Side-Chain Swaps in an Antibody Against a Scorpion Toxin

The target is the sodium channel neurotoxin MeuNaTxalpha-10 from Mesobuthus eupeus: ARDGYIAKPHNCVYECFDAFSSYCNGVCTKNGAKSGYCQILGIYGNGCWCIALPDNVPIRIPGKCH

The starting antibody Fv, numbered sequentially along each chain, is: VH: QVQLVQSGAEVKKPGSSVKVSCKASGGTFSKSLVSWVRQAPGQGLEWMGWIFTKSGSTNYAQKFQGRVIITADESSNTAYMELNSLKSEDTAVYYCAKYSYINYDDDETDTYELRVIWGQGTMVTVSS VL: DIVLTQTPLSLPVSLGDQASISCRSSQSLLNPNGETSLHWYLQKPGQSPKLLIYKVSNRASGVPDRFSGSGSGTDFTLKISRVEAEDLGVYFCSQITRNWIITFGAGTKLELK

Predicted structure:
Amino acid sequence: ARDGYIAKPHNCVYECFDAFSSYCNGVCTKNGAKSGYCQILGIYGNGCWCIALPDNVPIRIPGKCH
Amino acid sequence: QVQLVQSGAEVKKPGSSVKVSCKASGGTFSKSLVSWVRQAPGQGLEWMGWIFTKSGSTNYAQKFQGRVIITADESSNTAYMELNSLKSEDTAVYYCAKYSYINYDDDETDTYELRVIWGQGTMVTVSS
Amino acid sequence: DIVLTQTPLSLPVSLGDQASISCRSSQSLLNPNGETSLHWYLQKPGQSPKLLIYKVSNRASGVPDRFSGSGSGTDFTLKISRVEAEDLGVYFCSQITRNWIITFGAGTKLELK
Repeated sequence: ARDGYIAKPHNCVYECFDAFSSYCNGVCTKNGAKSGYCQILGIYGNGCWCIALPDNVPIRIPGKCH
Repeated sequence: QVQLVQSGAEVKKPGSSVKVSCKASGGTFSKSLVSWVRQAPGQGLEWMGWIFTKSGSTNYAQKFQGRVIITADESSNTAYMELNSLKSEDTAVYYCAKYSYINYDDDETDTYELRVIWGQGTMVTVSS
Repeated sequence: DIVLTQTPLSLPVSLGDQASISCRSSQSLLNPNGETSLHWYLQKPGQSPKLLIYKVSNRASGVPDRFSGSGSGTDFTLKISRVEAEDLGVYFCSQITRNWIITFGAGTKLELK
């Protein structure tokens, strides 16, 4: 398990727009993470950051999102 | 390119309210964080609150909780700050600031750059 | 609550001098994801503030390379390697907490001797 942004195809984060919404926690826990939150103004914009995501779930890596 | 244009200066009596507008031109408020900050004459910057323009969610500084209302209208690209029960200590320049991120279309760049654009300020004078 | 303490509050300089401004936080600004939302603004006389440095050390677009930021945890520094007339004004450090509260330092006025 590790923390990170879930990578949607192709290497794109789940966008979020509200730091207080439970949306990201829902996205993260549905994918097996312990929890998640909306990271506003992060290095990949406004994206869902997951805590303790299973190793088999892809995470965003350096490179383009398309 | 993007500019934030605020409504004009206002003179108010104690106990009244003021509503300052902040309009984006040359761009949109979409997916933005808009903050309101004031500066009393000769003083520093004081954060009042912000809004996530997409969802309408707000967070206010405790000092202003119950007196400030921040709203946004995406269709008009305008944010508003209303301050109620005005006192002479509320005399200040009121700024809006739009926080957003930029992703450059470039093979080596995979990260977002922070952009913060400020309005020109709106002087609000509260006097009897 | 996080308090940002800037020193000095007034910094008299001659053009061409090096300048250094300190911002100290009452708590570590390191977020769990490894980022630090410590920013620097310049407010020139009669103007709105403008972003200079974001996330400790990144220059905003159009900001000359004579401006640099550094620091970690609780101690942060803005440096100007060679002060020019357009650099005069008030410098603010600012931070955004994980619960989305924004604070500013009191400001440092960079002014001619």

Nothing here is measured in a laboratory; structures and outcomes alike are computed.

The first mutant combines heavy-chain Phe52Tyr + Lys54Pro with light-chain Glu35Asn + Trp100Phe. The original heavy-chain pair rests on the toxin's Phe17, with Phe52 also reaching Asp18. The glutamate contacts the toxin's Gly42 and Ile43, and the tryptophan its Ala19 and Ile40. This mutant is predicted to underperform the starting design, which remains the incumbent, or best so far. No reliable pose emerges, so the loss cannot be traced to any one swap.

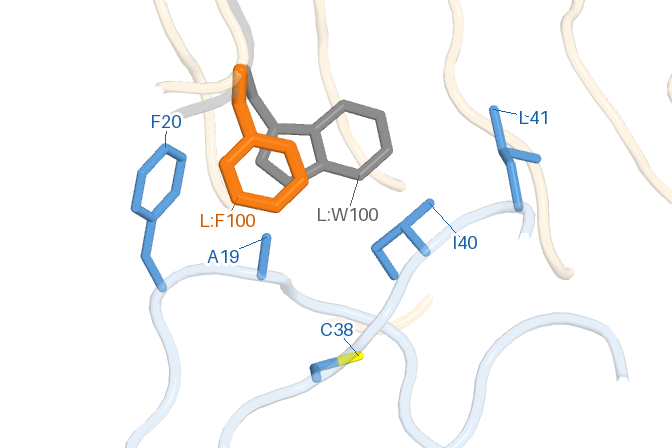
Light-chain Trp100Phe, overlaid on the starting pose near toxin Ala19, Phe20 and Ile40, with the old side chain gray, the new orange and toxin residues blue. Throughout, dashed lines are the polar contacts of just the one model drawn; the discussion ignores those that don't recur across predictions.

Next comes heavy-chain Phe52Tyr + Lys54Ile + Ser55Asn + Ser100Glu. The first three positions meet the toxin's Phe17–Asp18 loop, where Ser55 hydrogen-bonds to the aspartate, while Ser100 grazes toxin Leu41. Predicted binding trails that of the incumbent. The pose is again uncertain. Both mutants so far alter heavy-chain positions 52 and 54, which casts suspicion on those swaps without isolating either.

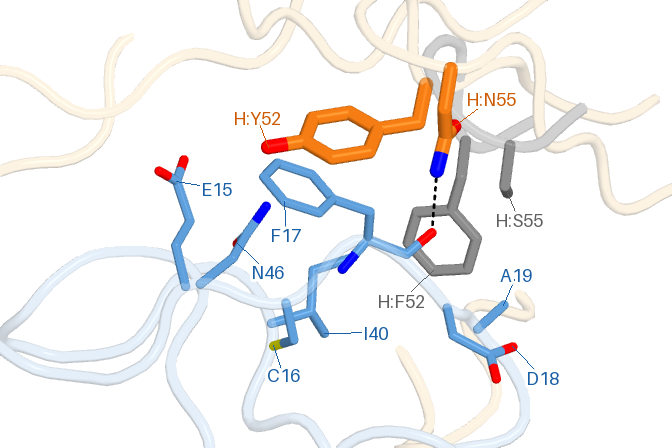
Heavy-chain Phe52Tyr + Ser55Asn near toxin Phe17, Asp18 and Ile40.

Heavy-chain Ser57Arg + Asp105Phe replaces a serine hydrogen-bonded to toxin Asp18 and an aspartate that brushes toxin Lys64. Benchmarked against the incumbent, it ranks about equally for predicted binding and is not kept. The arginine forms a salt bridge with toxin Asp18 and lies against toxin Phe20, but heavy-chain Trp50 loses its own contact with that ring, and the new phenylalanine finds no lasting partner. Gains and losses may simply cancel.

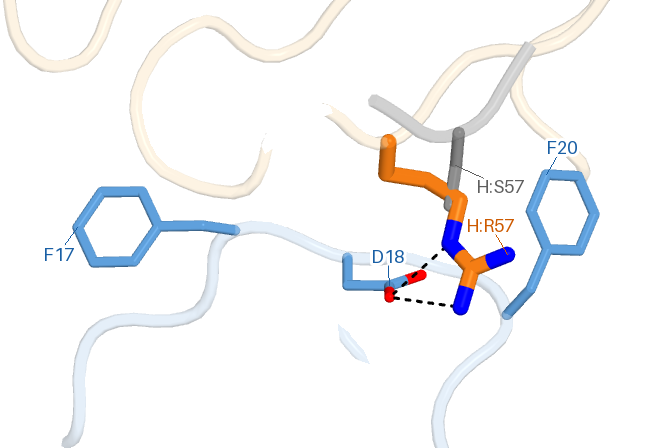
Heavy-chain Ser57Arg beside toxin Phe17, Asp18 and Phe20.

Light-chain Pro32His + Asn33Asp alters CDR-L1, where the proline makes no stable contact and the asparagine hydrogen-bonds to toxin Gln39 and leans on toxin Trp49. The modelled result is probably a better binder, and it becomes the incumbent. The histidine hydrogen-bonds to the toxin's Tyr37 and packs against its Trp49, while the aspartate bonds to its Tyr5 and Ile43 backbone. Heavy-chain Tyr112 gives up a backbone bond to that isoleucine, but polar groups suited to the toxin's tyrosine hydroxyls plausibly more than compensate.

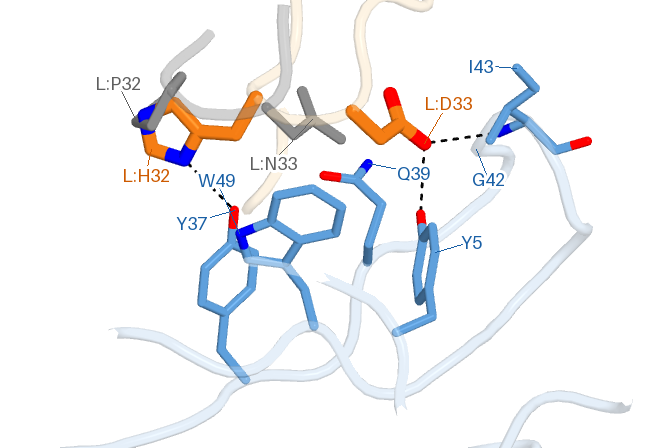
Light-chain Pro32His + Asn33Asp among toxin Tyr5, Tyr37, Gln39, Ile43 and Trp49.

Heavy-chain Tyr101Met + Asp107Gln turns to CDR-H3. The tyrosine packs against the toxin's Leu41 and Gly45 and hydrogen-bonds to its backbone at Leu41 and Gly42; the aspartate has no regular partner. The pair is likely an improvement in predicted binding and is carried forward. Methionine keeps the packing without the hydrogen bonds, and the glutamine only skims toxin Lys64. A flexible, nonpolar chain may fit this glycine-rich loop better than a rigid ring, although neither swap is tested alone.

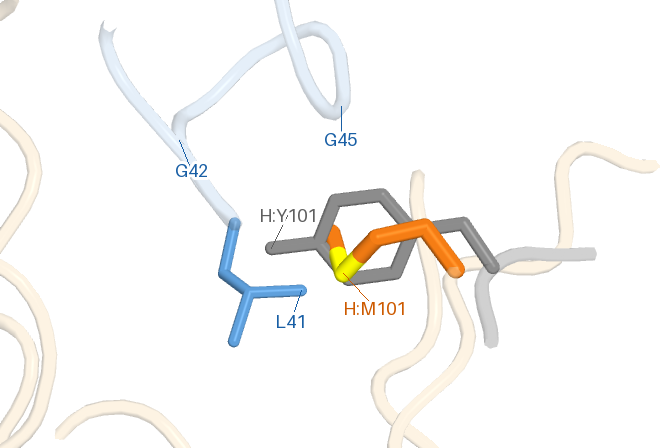
Heavy-chain Tyr101Met against toxin Leu41, Gly42 and Gly45.

In heavy-chain Lys31Asp + Leu33Val + Phe52Leu + Ser55Tyr, the original lysine forms a salt bridge with toxin Glu15, and the leucine grazes toxin Ile40 and Leu41. The phenylalanine spans the toxin's Phe17, Asp18, Ile40 and Asn46, and the serine bonds to its Phe17 backbone. Predicted binding is greatly diminished. The valine packs more closely, but the salt bridge and backbone bond vanish, and the new leucine reaches only toxin Phe17. Placing an acid near the toxin's glutamate is one plausible cost.

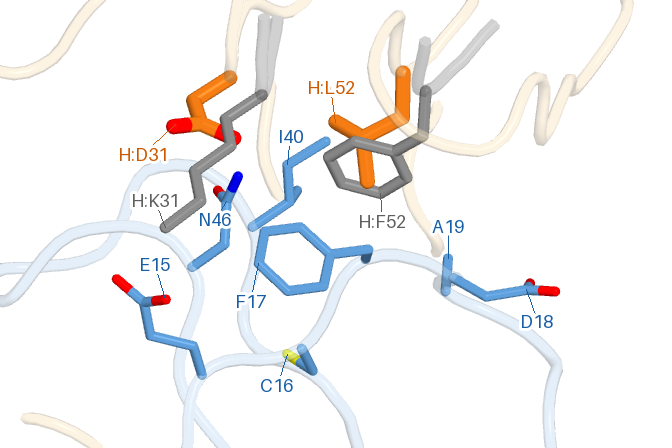
Heavy-chain Lys31Asp + Phe52Leu near toxin Glu15, Phe17 and Asp18.

Another mutant joins heavy-chain Ser55Tyr + Tyr112Phe to light-chain Asp33Ser + Glu35Thr. The serine and aspartate make the hydrogen bonds already described, the tyrosine lies on toxin Tyr44 and Gly45, and the glutamate on toxin Ile43. This binder is predicted to underperform the incumbent badly. The phenylalanine preserves its packing, but bonds to the toxin's Phe17 backbone, Tyr5 and Ile43 backbone disappear. A new bond from light-chain Ser33 to toxin Gln39 seems poor compensation.

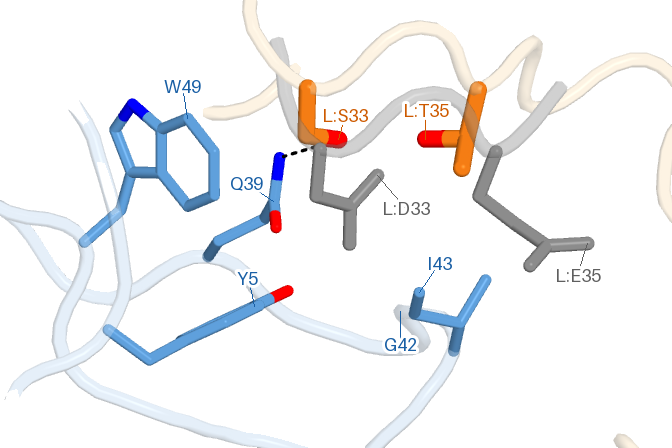
Light-chain Asp33Ser + Glu35Thr near toxin Tyr5, Gln39, Ile43 and Trp49.

Heavy-chain Glu108Ile is then combined with light-chain Asp33Phe + Lys55Glu + Trp100Phe. The glutamate scarcely meets toxin Gly63, the aspartate bonds to toxin Tyr5 and Ile43, the lysine bonds to the toxin's Gly42 backbone, and the tryptophan covers its Ala19, Cys38 and Ile40. Computed binding falls far behind the incumbent's. Both phenylalanines find packing partners, but the new isoleucine and glutamate find none. Added hydrophobic contact apparently cannot replace the lost light-chain hydrogen bonds.

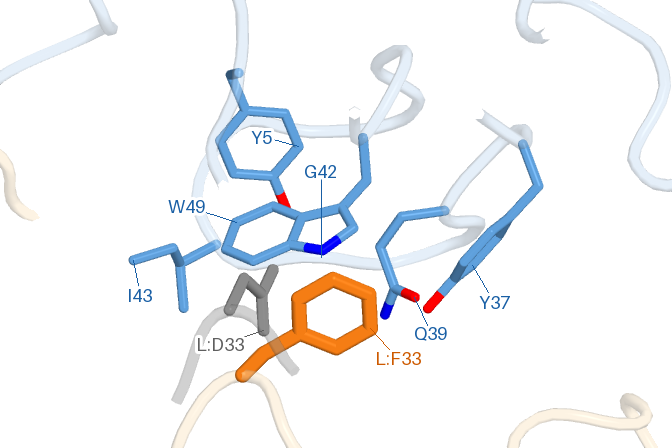
Light-chain Asp33Phe near toxin Tyr37, Gln39 and Trp49.

Heavy-chain Glu108Asn + Tyr112Glu changes the same peripheral glutamate and the tyrosine lying on toxin Tyr44 and Gly45. Set against the incumbent, it ranks lower for predicted binding. The asparagine remains marginal, and the new glutamate only brushes toxin Ile43 and Tyr44. A carboxylate is probably a poor substitute for a ring on this uncharged surface.

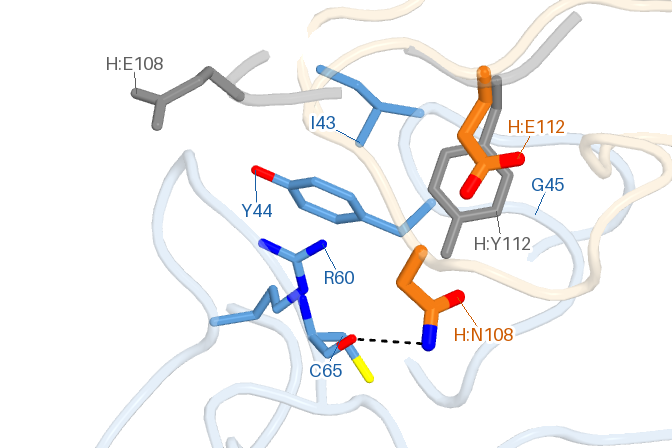
Heavy-chain Glu108Asn + Tyr112Glu near toxin Ile43, Tyr44, Gly45 and Arg60.

Heavy-chain Phe52Leu + Asn103Tyr is paired with light-chain Asn31His + Thr36Tyr. The phenylalanine sits among toxin Phe17, Asp18, Ile40 and Asn46, the light-chain asparagine touches toxin Gln39, and the other two residues make no consistent contact. The prediction is of a probably better binder, which becomes the incumbent. Heavy-chain Tyr103 packs against toxin Tyr44 and bonds to the toxin's Gly63 backbone, while heavy-chain Asp105 settles against toxin Lys64. This wider grip plausibly explains the gain, since the new light-chain residues touch little. The leucine holds toxin Asp18 and Ile40, so its presence in an earlier losing mutant does not rule it out.

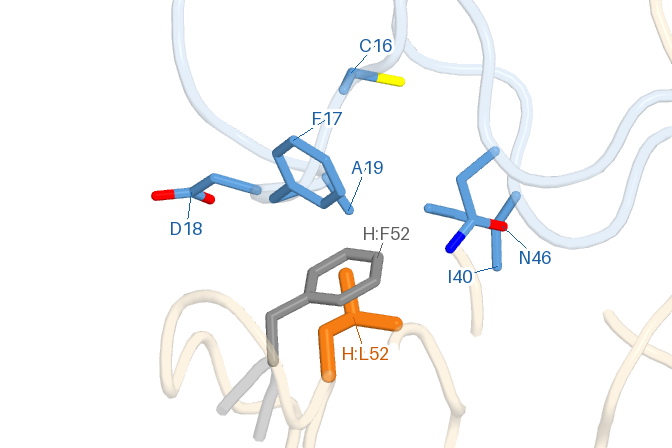
Heavy-chain Phe52Leu near toxin Phe17, Asp18 and Ile40.

Heavy-chain Met101Gln + Leu114Ile replaces the methionine, now lying on toxin Gly42 and Ile43, and a leucine at the edge of toxin Leu41. It is likely a severe setback for predicted binding. The isoleucine stays peripheral, the glutamine shifts to toxin Leu41 and Gly45, and heavy-chain Tyr103 loses both its contacts. An amide may seat the loop less well than a nonpolar chain of similar length.

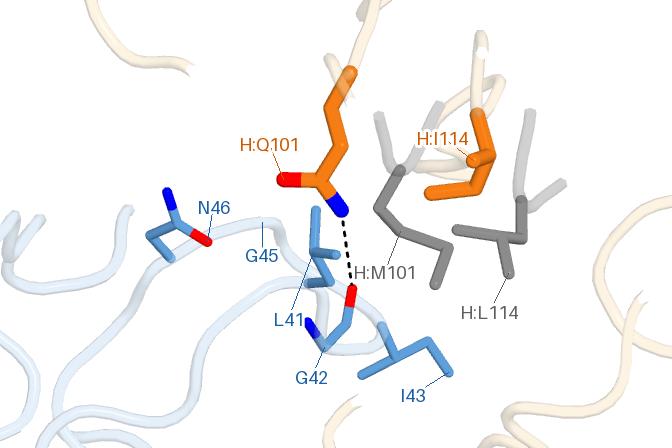
Heavy-chain Met101Gln + Leu114Ile along the toxin loop from Leu41 to Asn46.

Heavy-chain Met101Asn + light-chain His31Lys revisits that methionine, along with a histidine grazing toxin Gln39. Modelled binding is sharply reduced. The new residues hydrogen-bond to the toxin backbone at Gly42 and Leu41, respectively, yet heavy-chain Tyr103 leaves toxin Tyr44 and heavy-chain Asp105 loses its salt bridge with toxin Lys64. New hydrogen bonds seem to count for little if the rest of CDR-H3 slips.

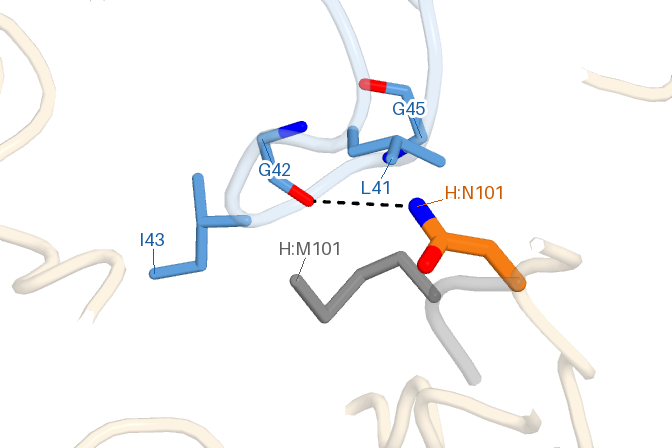
Heavy-chain Met101Asn near toxin Leu41, Gly42, Ile43 and Gly45.

In heavy-chain Arg115Lys + light-chain Trp100Leu, the original arginine has no lasting toxin contact, whereas the tryptophan now spans toxin Phe20, Tyr37, Gln39 and Ile40. This mutant is expected to bind less well than the incumbent. The lysine also stays clear, and the leucine retains only toxin Ile40. Losing the broad indole surface is the likelier cause.

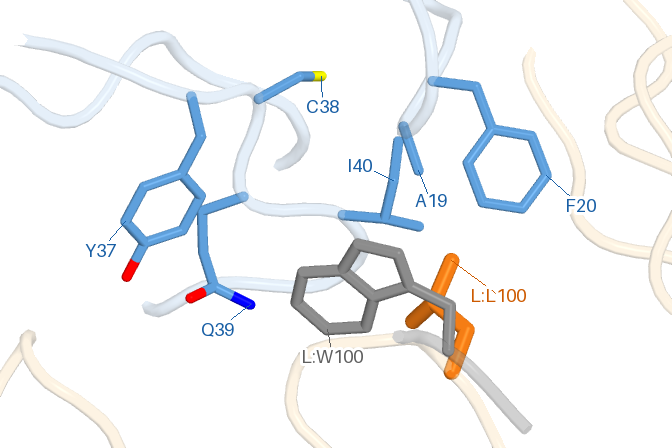
Light-chain Trp100Leu among toxin Phe20, Tyr37, Gln39 and Ile40.

Heavy-chain Tyr112Arg + light-chain Asp33Glu replaces a tyrosine resting on toxin Ile43 and an aspartate now tucked against toxin Gln39 and Trp49. Predicted binding lags far behind the incumbent's. The glutamate makes no stable contact despite keeping the charge, suggesting that length matters here. The arginine moves to toxin Gly45, and heavy-chain Met101 and Tyr103 lose packing partners, so either swap could be responsible.

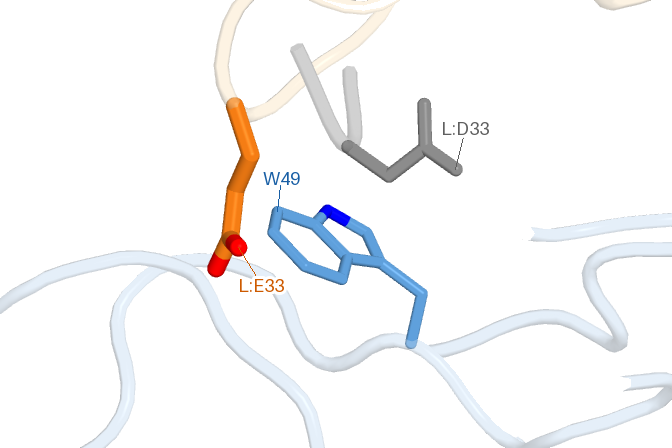
Light-chain Asp33Glu near toxin Trp49, with the earlier binder overlaid on the mutant's pose.

Light-chain Asp33Gly + Trp100Phe alters the same aspartate and the tryptophan spanning toxin Phe20, Tyr37, Gln39 and Ile40. Compared with the incumbent, it ranks far lower for predicted binding. Glycine only skims toxin Ile43 and Trp49, phenylalanine reaches just toxin Ala19 and Ile40, and heavy-chain Lys31 loses its salt bridge. Shrinking two light-chain contacts together may unsettle the whole pose.

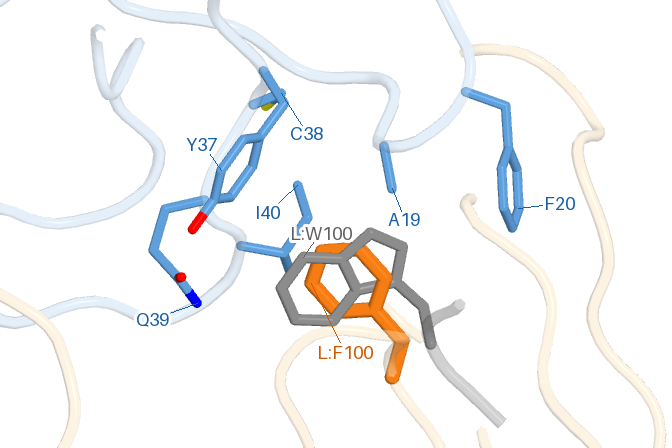
Light-chain Trp100Phe near toxin Ala19, Phe20, Tyr37 and Ile40.

The best design overall therefore carries heavy-chain Phe52Leu + Tyr101Met + Asn103Tyr + Asp107Gln and light-chain Asn31His + Pro32His + Asn33Asp + Thr36Tyr. It has a confidently modelled interface and is predicted to bind far better than the starting design.

Its sequence is: VH: QVQLVQSGAEVKKPGSSVKVSCKASGGTFSKSLVSWVRQAPGQGLEWMGWILTKSGSTNYAQKFQGRVIITADESSNTAYMELNSLKSEDTAVYYCAKYSMIYYDDQETDTYELRVIWGQGTMVTVSS VL: DIVLTQTPLSLPVSLGDQASISCRSSQSLLHHDGEYSLHWYLQKPGQSPKLLIYKVSNRASGVPDRFSGSGSGTDFTLKISRVEAEDLGVYFCSQITRNWIITFGAGTKLELK

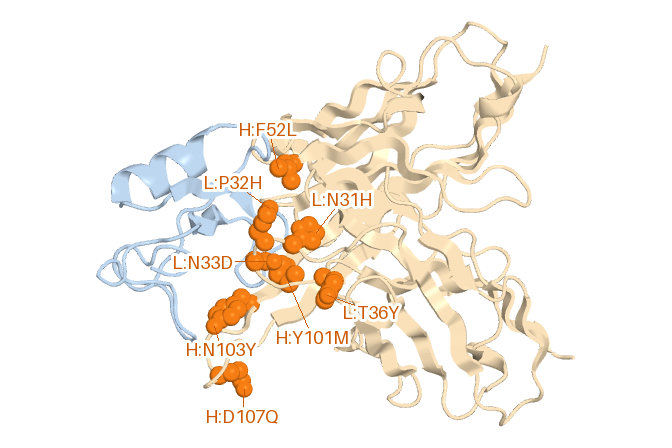
The final complex, with the toxin pale blue, the antibody pale orange and side chains that differ from the start as orange spheres.

The predictions favor a grip on three parts of this toxin. Along its Glu15–Phe20 stretch, they favor heavy-chain Lys31 for a salt bridge, serines at heavy-chain 55 and 57 for hydrogen bonds, and nonpolar packing from heavy-chain Trp50 and Leu52. On its Leu41–Gly45 loop, they favor nonpolar heavy-chain Met101 and aromatic Tyr99, Tyr103 and Tyr112, with heavy-chain Asp105 and Asp110 reaching toward the toxin's C-terminal tail. On the face bearing its Tyr37, Gln39 and Trp49, they favor light-chain His32, the short acidic Asp33 and the broad ring of Trp100.

The predictions disfavor an acid at heavy-chain 31, tyrosine at heavy-chain 52 or 55, amides at heavy-chain 101 and charges at heavy-chain 112. They also disfavor smaller residues at light-chain 100 and glycine, serine, glutamate or phenylalanine at light-chain 33. Because every mutant carries several swaps, these preferences are inferences, firmest where a pattern recurs.